# Shaping an antibody interface on a nucleotidyltransferase

The surface this antibody covers is a mostly helical patch of a nucleotidyltransferase, where leucines and a phenylalanine lie among small residues and acidic side chains. The binder is an Fv, a pair of heavy and light variable domains.

Target sequence: MRASEILAANRQRVLGIVEAHGARNVRVFGSVLRGADKEGSDVDLLVDMPAGTSLFDIAGLQLELQDALGIKVDLCTEGELHLLLKDEILAEARPL

Starting binder: VH: QVQLQQSGPRLVRPSQTLSLTCAISGDSISNINAGWSWIRQSPSRGLEWLGRTFYVNGFYDDYAVSVKSRITVNPDTSRNQFTLQLNSVTPEDTALYYCARSPVPTPSGNRGFDYWGQGTLVTVSS VL: QSALTQPASVSGSPGQSITISCTGTSSDIGGFNYVSWYQQHPDKAPKVLLYEVSKRASGVSSRFSGSKSGNTASLTISGLQAEDQADYHCSSYTSNGIYVFGGGTKLTVL

Predicted complex (target, then binder):
Amino acid sequence: MRASEILAANRQRVLGIVEAHGARNVRVFGSVLRGADKEGSDVDLLVDMPAGTSLFDIAGLQLELQDALGIKVDLCTEGELHLLLKDEILAEARPL
Amino acid sequence: QVQLQQSGPRLVRPSQTLSLTCAISGDSISNINAGWSWIRQSPSRGLEWLGRTFYVNGFYDDYAVSVKSRITVNPDTSRNQFTLQLNSVTPEDTALYYCARSPVPTPSGNRGFDYWGQGTLVTVSS
Amino acid sequence: QSALTQPASVSGSPGQSITISCTGTSSDIGGFNYVSWYQQHPDKAPKVLLYEVSKRASGVSSRFSGSKSGNTASLTISGLQAEDQADYHCSSYTSNGIYVFGGGTKLTVL
Repeated sequence: MRASEILAANRQRVLGIVEAHGARNVRVFGSVLRGADKEGSDVDLLVDMPAGTSLFDIAGLQLELQDALGIKVDLCTEGELHLLLKDEILAEARPL
Repeated sequence: QVQLQQSGPRLVRPSQTLSLTCAISGDSISNINAGWSWIRQSPSRGLEWLGRTFYVNGFYDDYAVSVKSRITVNPDTSRNQFTLQLNSVTPEDTALYYCARSPVPTPSGNRGFDYWGQGTLVTVSS
Repeated sequence: QSALTQPASVSGSPGQSITISCTGTSSDIGGFNYVSWYQQHPDKAPKVLLYEVSKRASGVSSRFSGSKSGNTASLTISGLQAEDQADYHCSSYTSNGIYVFGGGTKLTVL
């Protein structure tokens, strides 16, 4: 099953997990967004977290999303995008 | 079974750097599901969390405010271990030092420190 | 000064129940379910008893239970036994990545 299909089937569950961690504004980017995903592809997600949140808490959210979806999740915040093509990712990302 | 084995000197002079090592067996320092902490214990302050290193897409650290200006926790993936460095020590840093593992937090909470090293009593004295 | 407040000592007789309190703030105990309890025998490292307020770690007796109300967490030990004589520590994790501990409670079994 493709990562995009798994994500679509679990949309409400993902939103619930994100909200339980105090995150919001979950967005999709990368291969799933572009329709270039295949079986075994990662899911790239972008969220907003409260100011001062430790990356240790982000690791916990990422783990729970991976467990729920049964696939690898690459979870980012805007601050982490310094090492990525930030402007391009923020422009392309779409609400889940 | 996860085991944490500590090593390092037990006597450190004031103004020097306290340095301890924690070797991990039964788990990986790069385990994305856990963080690796140093905790100390003294009669006057009880247990005090000092800081951690953890892996997400690289190694990151978090430090307690009380020691943030003096502490470094360094991972070593090739040896599967992590170290504590605490600079400019004073007699107030005399304590029993532990390394410990904690799983990453989830919405239900945090599992706390599930594995601990054996402890190293470090004395800061002339 | 400890971030969380515990009584310095408590005591009980074999077979009794005792409760150890741990009081914090809305920023730790009151706001989250990140409370853990540790048992520490003399010259040993702490051992996790409870986590997430009330969940028992693997192999921990059902005689140990936990709860919280407002900013106060509680550890209850029922059917007190001689081997329960130890120090007990509470902790809480905060969303800023910080762990805080109580000052510890010495339990004496009479």

All structures and binding changes here are computational predictions, not experimental observations.

Binder residues carry the prefix H: (heavy) or L: (light) and are numbered sequentially along each chain. Residues without a prefix belong to the target. Each mutant is made from, and compared with, the parent sequence, meaning the best design so far.

## The heavy-chain loops around target Phe56 and Leu63

The first mutant combines H:Val104 to Ile with L:Asn96 to Ser, and its predicted interaction with the target is weakened. In the parent sequence, H:Val104 of CDR-H3 rests against target Phe56, Ala59, Gly60 and Leu63, while L:Asn96 of CDR-L3 only grazes Gly52, Ser54 and Asp57. The mutant has no reliable bound structure, and this comparison cannot separate the two changes. Neither is kept.

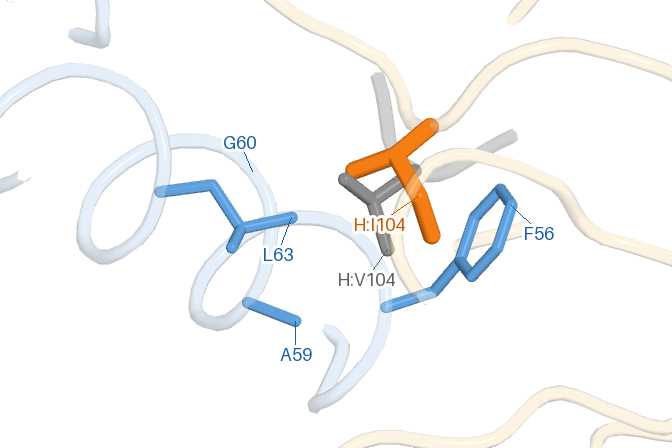
H:Val104 to Ile, with the old side chain in gray, the new one in orange, and target Phe56, Ala59, Gly60 and Leu63 in blue. Each close-up shows one of several predicted models, with close polar atoms joined by dashes; the text counts only contacts that most of the models share.

The binder with H:Arg52 to Leu is predicted to fall far short of the parent sequence. This CDR-H2 arginine lies against target Phe56. Leucine removes the charge and replaces a long, flexible chain with a forked one that may fit poorly there. Its placement is uncertain, so the contacts leave the loss unexplained.

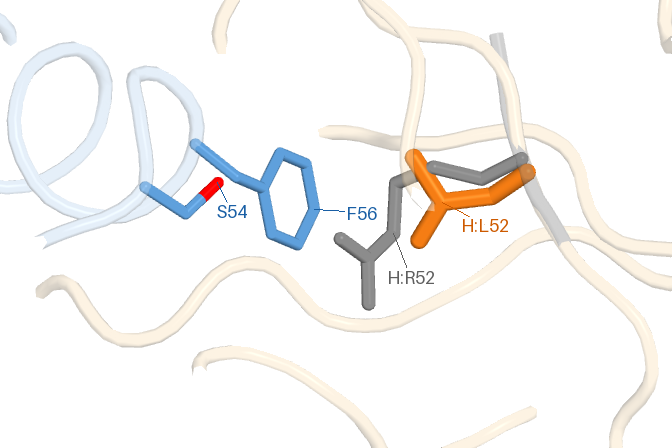
H:Arg52 to Leu, overlaid on the parent's pose beside target Ser54 and Phe56.

With H:Val104 to Ile alone, the modelled association is less favorable than the parent's. This change therefore needs no help from the light chain to do harm. Isoleucine is hydrophobic like valine but one carbon larger. Although its contacts cannot be established, the result suggests little spare room where valine meets the target helix at Ala59 and Gly60.

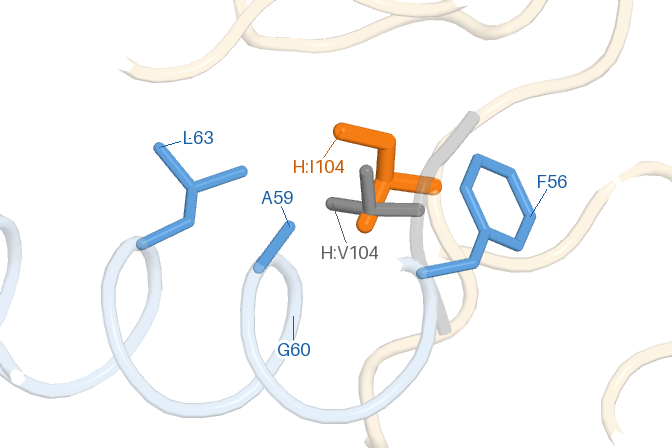
H:Val104 to Ile among target Phe56, Ala59, Gly60 and Leu63.

According to the prediction, H:Ile32 to Phe together with H:Val56 to Ser makes the binder much worse at holding the target. H:Ile32 in CDR-H1 just brushes target Gln66, and H:Val56 in CDR-H2 skims Leu55, Ala59 and Gln62. No dependable pose emerges for the mutant. The bulky ring or the loss of a nonpolar side chain might disturb these loops, but such faint contacts do not explain the result.

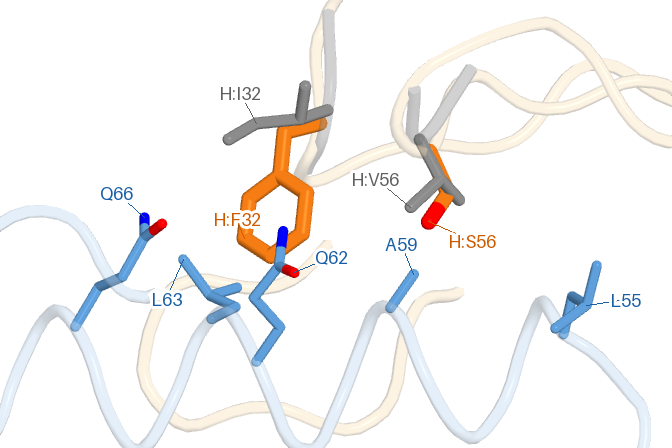
H:Ile32 to Phe and H:Val56 to Ser, overlaid on the parent's pose near target Leu55, Ala59, Gln62, Leu63 and Gln66.

In the H:Gly35 to Met mutant, the computed interaction is weaker. This CDR-H1 glycine sits at the edge of contact with target Phe56. Methionine could in principle reach toward the ring, but the mutant cannot be placed with confidence. Glycine often occupies spots too tight for a side chain, which may be the case here.

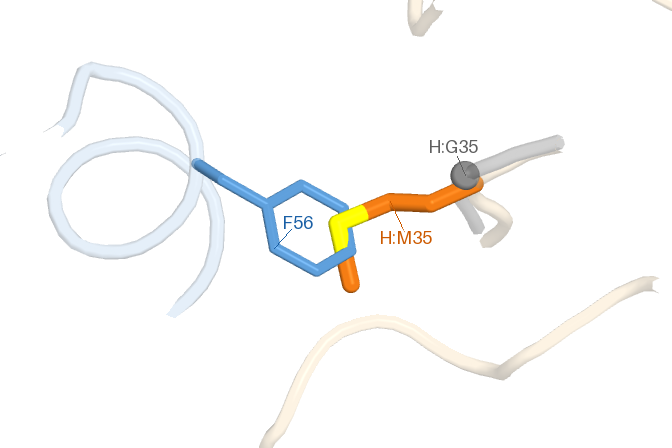
H:Gly35 to Met, overlaid on the parent's pose next to target Phe56.

## CDR-H3 along the target helix

The binder with H:Pro107 to Ser is predicted to outbind the parent sequence. Proline leans on target Ala20, His21 and Glu64. Serine instead makes backbone hydrogen bonds to His21 and Glu64, and its side chain also bonds to Glu64. Proline has neither a backbone NH nor a hydroxyl, so the gain plausibly comes from offering hydrogen-bond donors to an acidic neighbor. This mutant becomes the parent sequence.

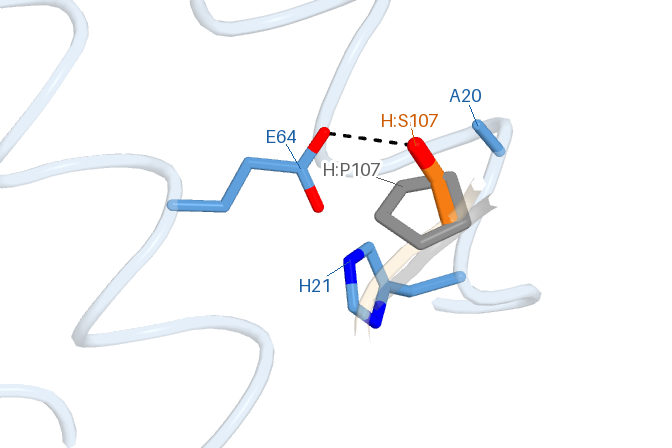
H:Pro107 to Ser beside target Ala20, His21 and Glu64.

For the binder carrying H:Val104 to Thr and H:Thr106 to Ala, predicted association is strongly disfavored relative to the new parent. Threonine has nearly valine's shape but would bring a hydroxyl into the nonpolar contact with target Phe56 and Leu63. Alanine trims a residue that lightly touches His21 and Glu64. Burying a hydroxyl without a partner is costly, though with no trustworthy pose and two changes, the cause remains open.

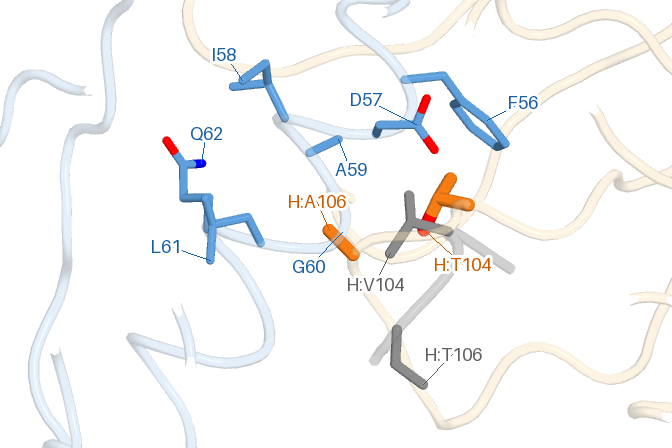
H:Val104 to Thr and H:Thr106 to Ala, overlaid on the parent's pose along target Phe56 through Gln62.

H:Val104 to Asn is expected to leave the binder with a much poorer hold on the target. Asparagine would put a polar amide where valine covers target Phe56, Ala59, Gly60 and Leu63, and no convincing bound arrangement is found. Taken with the isoleucine result, this suggests that the site selects for both compact size and nonpolar character.

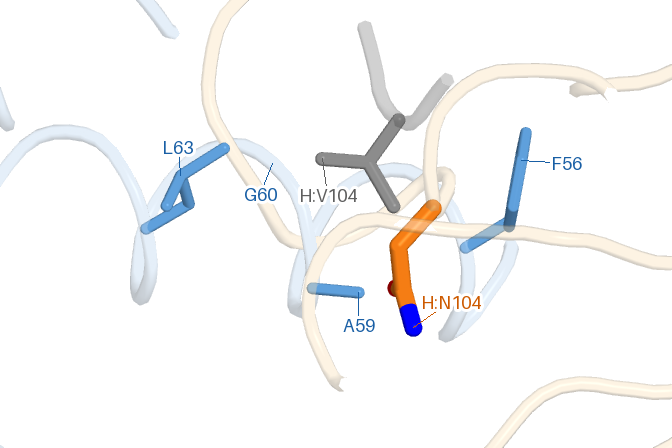
H:Val104 to Asn, overlaid on the parent's pose among target Phe56, Ala59, Gly60 and Leu63.

## Where CDR-H2 and CDR-L3 meet the target

In the mutant with H:Arg52 to Val and L:Ser95 to Lys, the predicted interaction is strengthened. Valine keeps the contact with target Phe56. L:Ser95 has a backbone-to-backbone hydrogen bond with target Ser54, whereas lysine merely skirts Gly52 and Thr53. Elsewhere, H:Ile32 gains packing against target Leu63, H:Phe54 reaches Ala59 as H:Val104 lets go of it, and the framework residue H:Asp62 bonds to the backbone of Leu55.

The interface seems to resettle. Since leucine at H:52 fares badly, simply removing the charge is unlikely to be the explanation. Valine's shorter shape may matter, or the lysine may contribute. Both changes are carried forward.

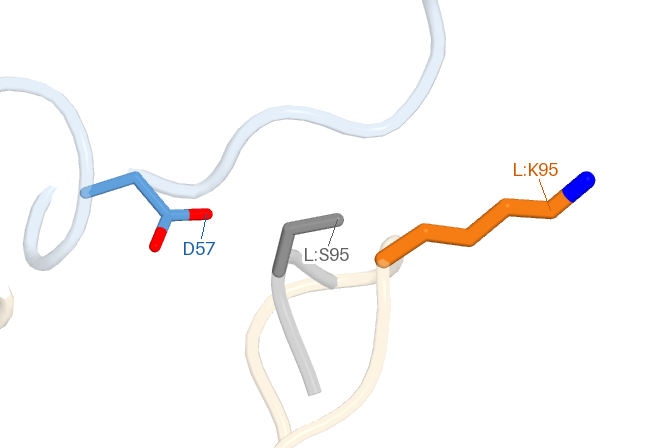
L:Ser95 to Lys near target Asp57.

The binder with L:Tyr93 to Val and L:Tyr99 to Ile is computed to bind far less well than the parent sequence. L:Tyr93 touches target Phe56 and Asp57 and hydrogen-bonds to the latter, while L:Tyr99 also lies against Phe56. The new contacts are uncertain, but neither replacement has a ring or a hydroxyl. Lost aromatic packing, the lost bond, or both probably account for the drop.

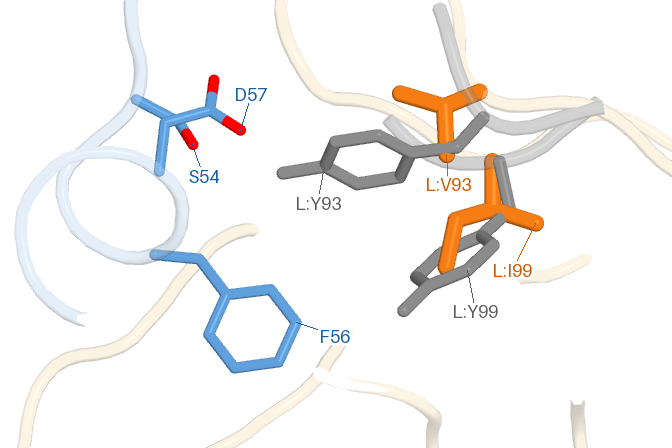
L:Tyr93 to Val and L:Tyr99 to Ile, overlaid on the parent's pose by target Ser54, Phe56 and Asp57.

For the binder carrying H:Phe54 to Tyr and L:Tyr93 to Gln, modelled association is much less favorable than the parent's. H:Phe54 fits against target Leu55, Phe56 and Ala59, a nonpolar setting that may not welcome a hydroxyl. Glutamine can donate hydrogen bonds but lacks tyrosine's rigid reach toward Asp57. The mutant yields no clear pose, and either change could be responsible.

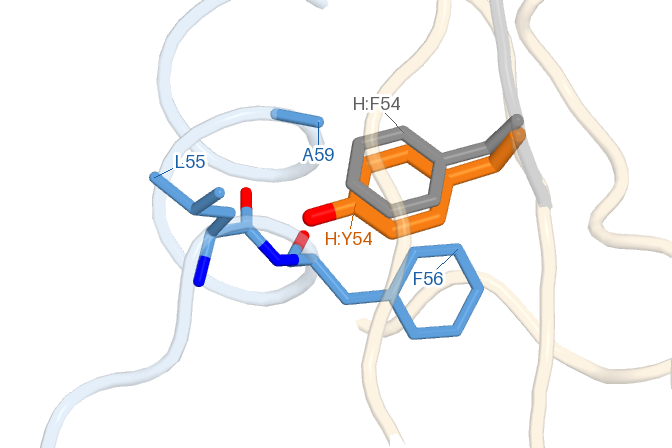
H:Phe54 to Tyr, overlaid on the parent's pose against target Leu55, Phe56 and Ala59.

## The acidic rim and the nonpolar center

According to the prediction, H:Asn33 to Arg with L:Gly97 to Ser makes the binder better at holding the target. In the parent sequence, this CDR-H1 asparagine hardly reaches target Leu63. Arginine packs against that leucine and forms a salt bridge with Asp67, a good use of a long side chain with a positive tip.

L:Gly97 has only glancing contacts with target Gly52, Ser54 and Asp57. Serine makes no lasting contact, although neighboring L:Ile98 now meets Ser54. The salt bridge is an attractive explanation, but the changes are not tested apart. Both enter the parent sequence.

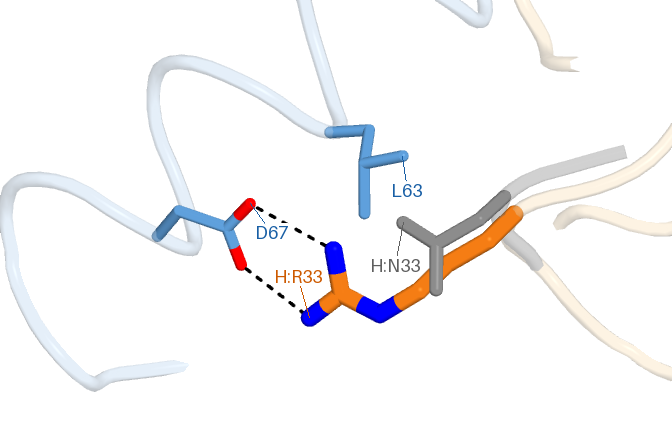
H:Asn33 to Arg beside target Leu63 and Asp67.

In the mutant with H:Arg33 to Ile and L:Lys95 to Gln, the predicted interaction is greatly weakened. Isoleucine might still touch target Leu63 but cannot pair with Asp67, while the lysine being replaced scarcely contacts Gly52. This fits a role for the salt bridge, though the second change and an unresolved pose prevent a firm conclusion.

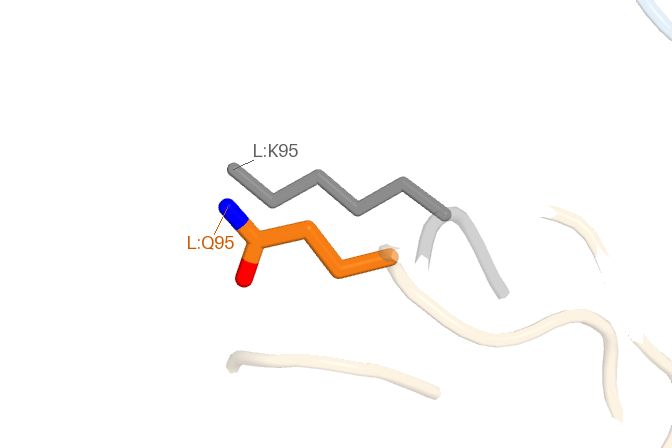
L:Lys95 to Gln, overlaid on the parent's pose, with no target residue close enough to be drawn.

The binder with H:Phe54 to Glu and H:Ser107 to Asn is expected to trail the parent sequence by a wide margin. Glutamate would put a charge where the ring covers target Leu55, Phe56 and Ala59. Asparagine is polar like serine, but its larger size could upset the hydrogen bonds to Glu64. Both ideas are inferences, as the mutant has no reliable placement.

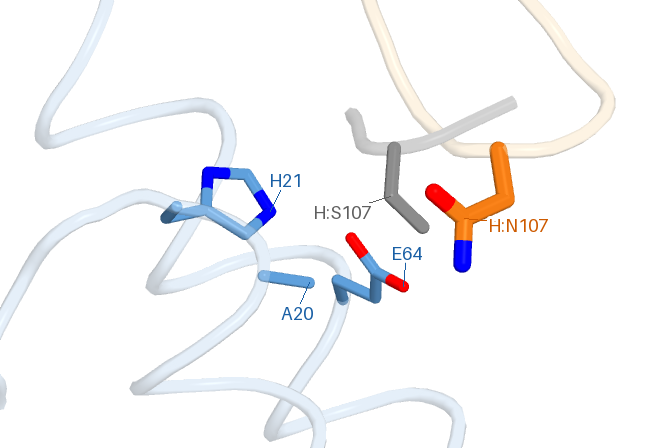
H:Ser107 to Asn, overlaid on the parent's pose near target Ala20, His21 and Glu64.

With H:Phe54 to Val, computed association is disfavored relative to the parent sequence. Valine retains contact with target Phe56 but no longer reaches Leu55 or Ala59. H:Val56 picks up packing against Gln62 and Leu63 and a backbone hydrogen bond to Gln62. Meanwhile, H:Arg33 loses Leu63, and H:Val104 loses Phe56 and Gly60. Shrinking one side chain appears to shift several loops, and the new contacts do not seem to repay the losses.

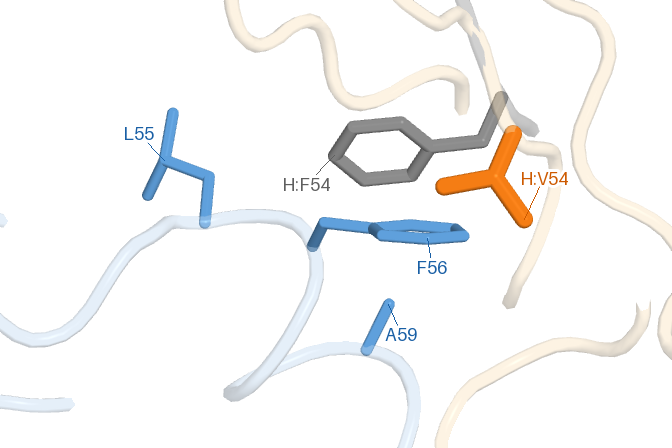
H:Phe54 to Val facing target Leu55, Phe56 and Ala59.

Changing H:Gly35 to Arg and H:Pro103 to Ile is predicted to loosen the binder's hold greatly. Both original residues make only marginal contact with target Phe56, and the mutant's bound geometry is uncertain. Arginine may crowd the space beside that ring, and removing proline may alter the shape of CDR-H3. Neither change is kept.

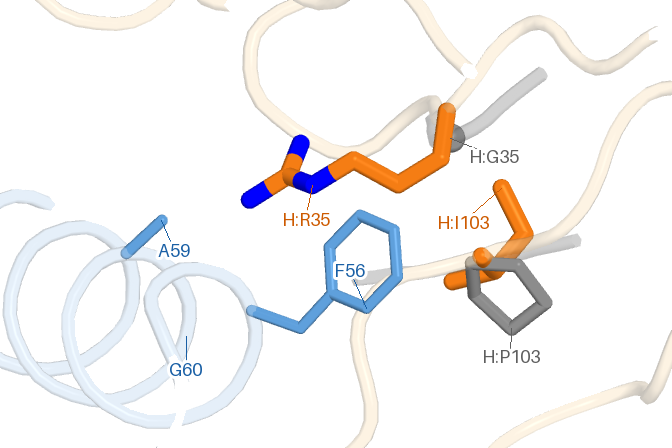
H:Gly35 to Arg and H:Pro103 to Ile near target Phe56, Ala59 and Gly60.

## The whole interface

The best design carries H:Asn33 to Arg, H:Arg52 to Val, H:Pro107 to Ser, L:Ser95 to Lys and L:Gly97 to Ser. It is predicted to bind far better than the starting binder, and its interface is modelled with confidence.

Final binder: VH: QVQLQQSGPRLVRPSQTLSLTCAISGDSISNIRAGWSWIRQSPSRGLEWLGVTFYVNGFYDDYAVSVKSRITVNPDTSRNQFTLQLNSVTPEDTALYYCARSPVPTSSGNRGFDYWGQGTLVTVSS VL: QSALTQPASVSGSPGQSITISCTGTSSDIGGFNYVSWYQQHPDKAPKVLLYEVSKRASGVSSRFSGSKSGNTASLTISGLQAEDQADYHCSSYTKNSIYVFGGGTKLTVL

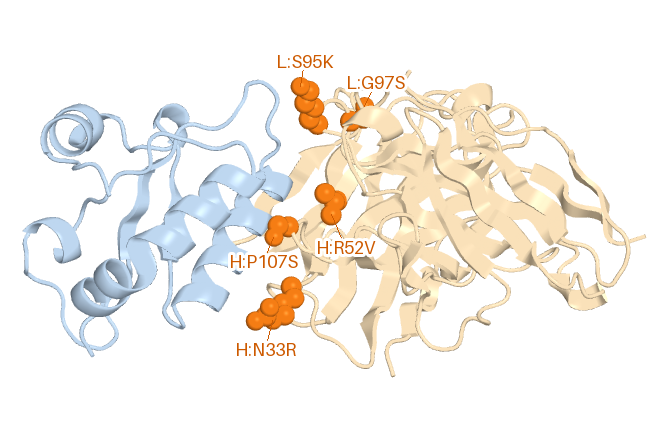
The final complex, with the target in pale blue, the binder in pale orange, and side chains that differ from the start as orange spheres.

The predictions favor a closely fitted nonpolar center over target Leu55, Phe56, Ala59, Gly60 and Leu63. It calls for compact valine at H:104 and a phenylalanine ring at H:54. H:Val52, H:Pro105 and L:Tyr99 help surround Phe56, while H:Tyr60 covers Leu55 and H:Ile32 meets Leu63.

Around this center, the favored designs give the target's acids a partner: a small hydrogen-bond donor at H:107 for Glu64, tyrosine at L:93 for Asp57, and arginine at H:33 for Asp67. Of these, only the serine at H:107 is supported by a change made alone. H:Asp62 adds hydrogen bonds to the target backbone at Leu55 and Phe56.

The predictions argue against larger or polar residues at H:104, loss of the ring at H:54, leucine at H:52, long side chains at H:35, and replacing both CDR-L3 tyrosines with aliphatic residues. On this surface, a hydrophobic side chain appears to help only when its shape also fits.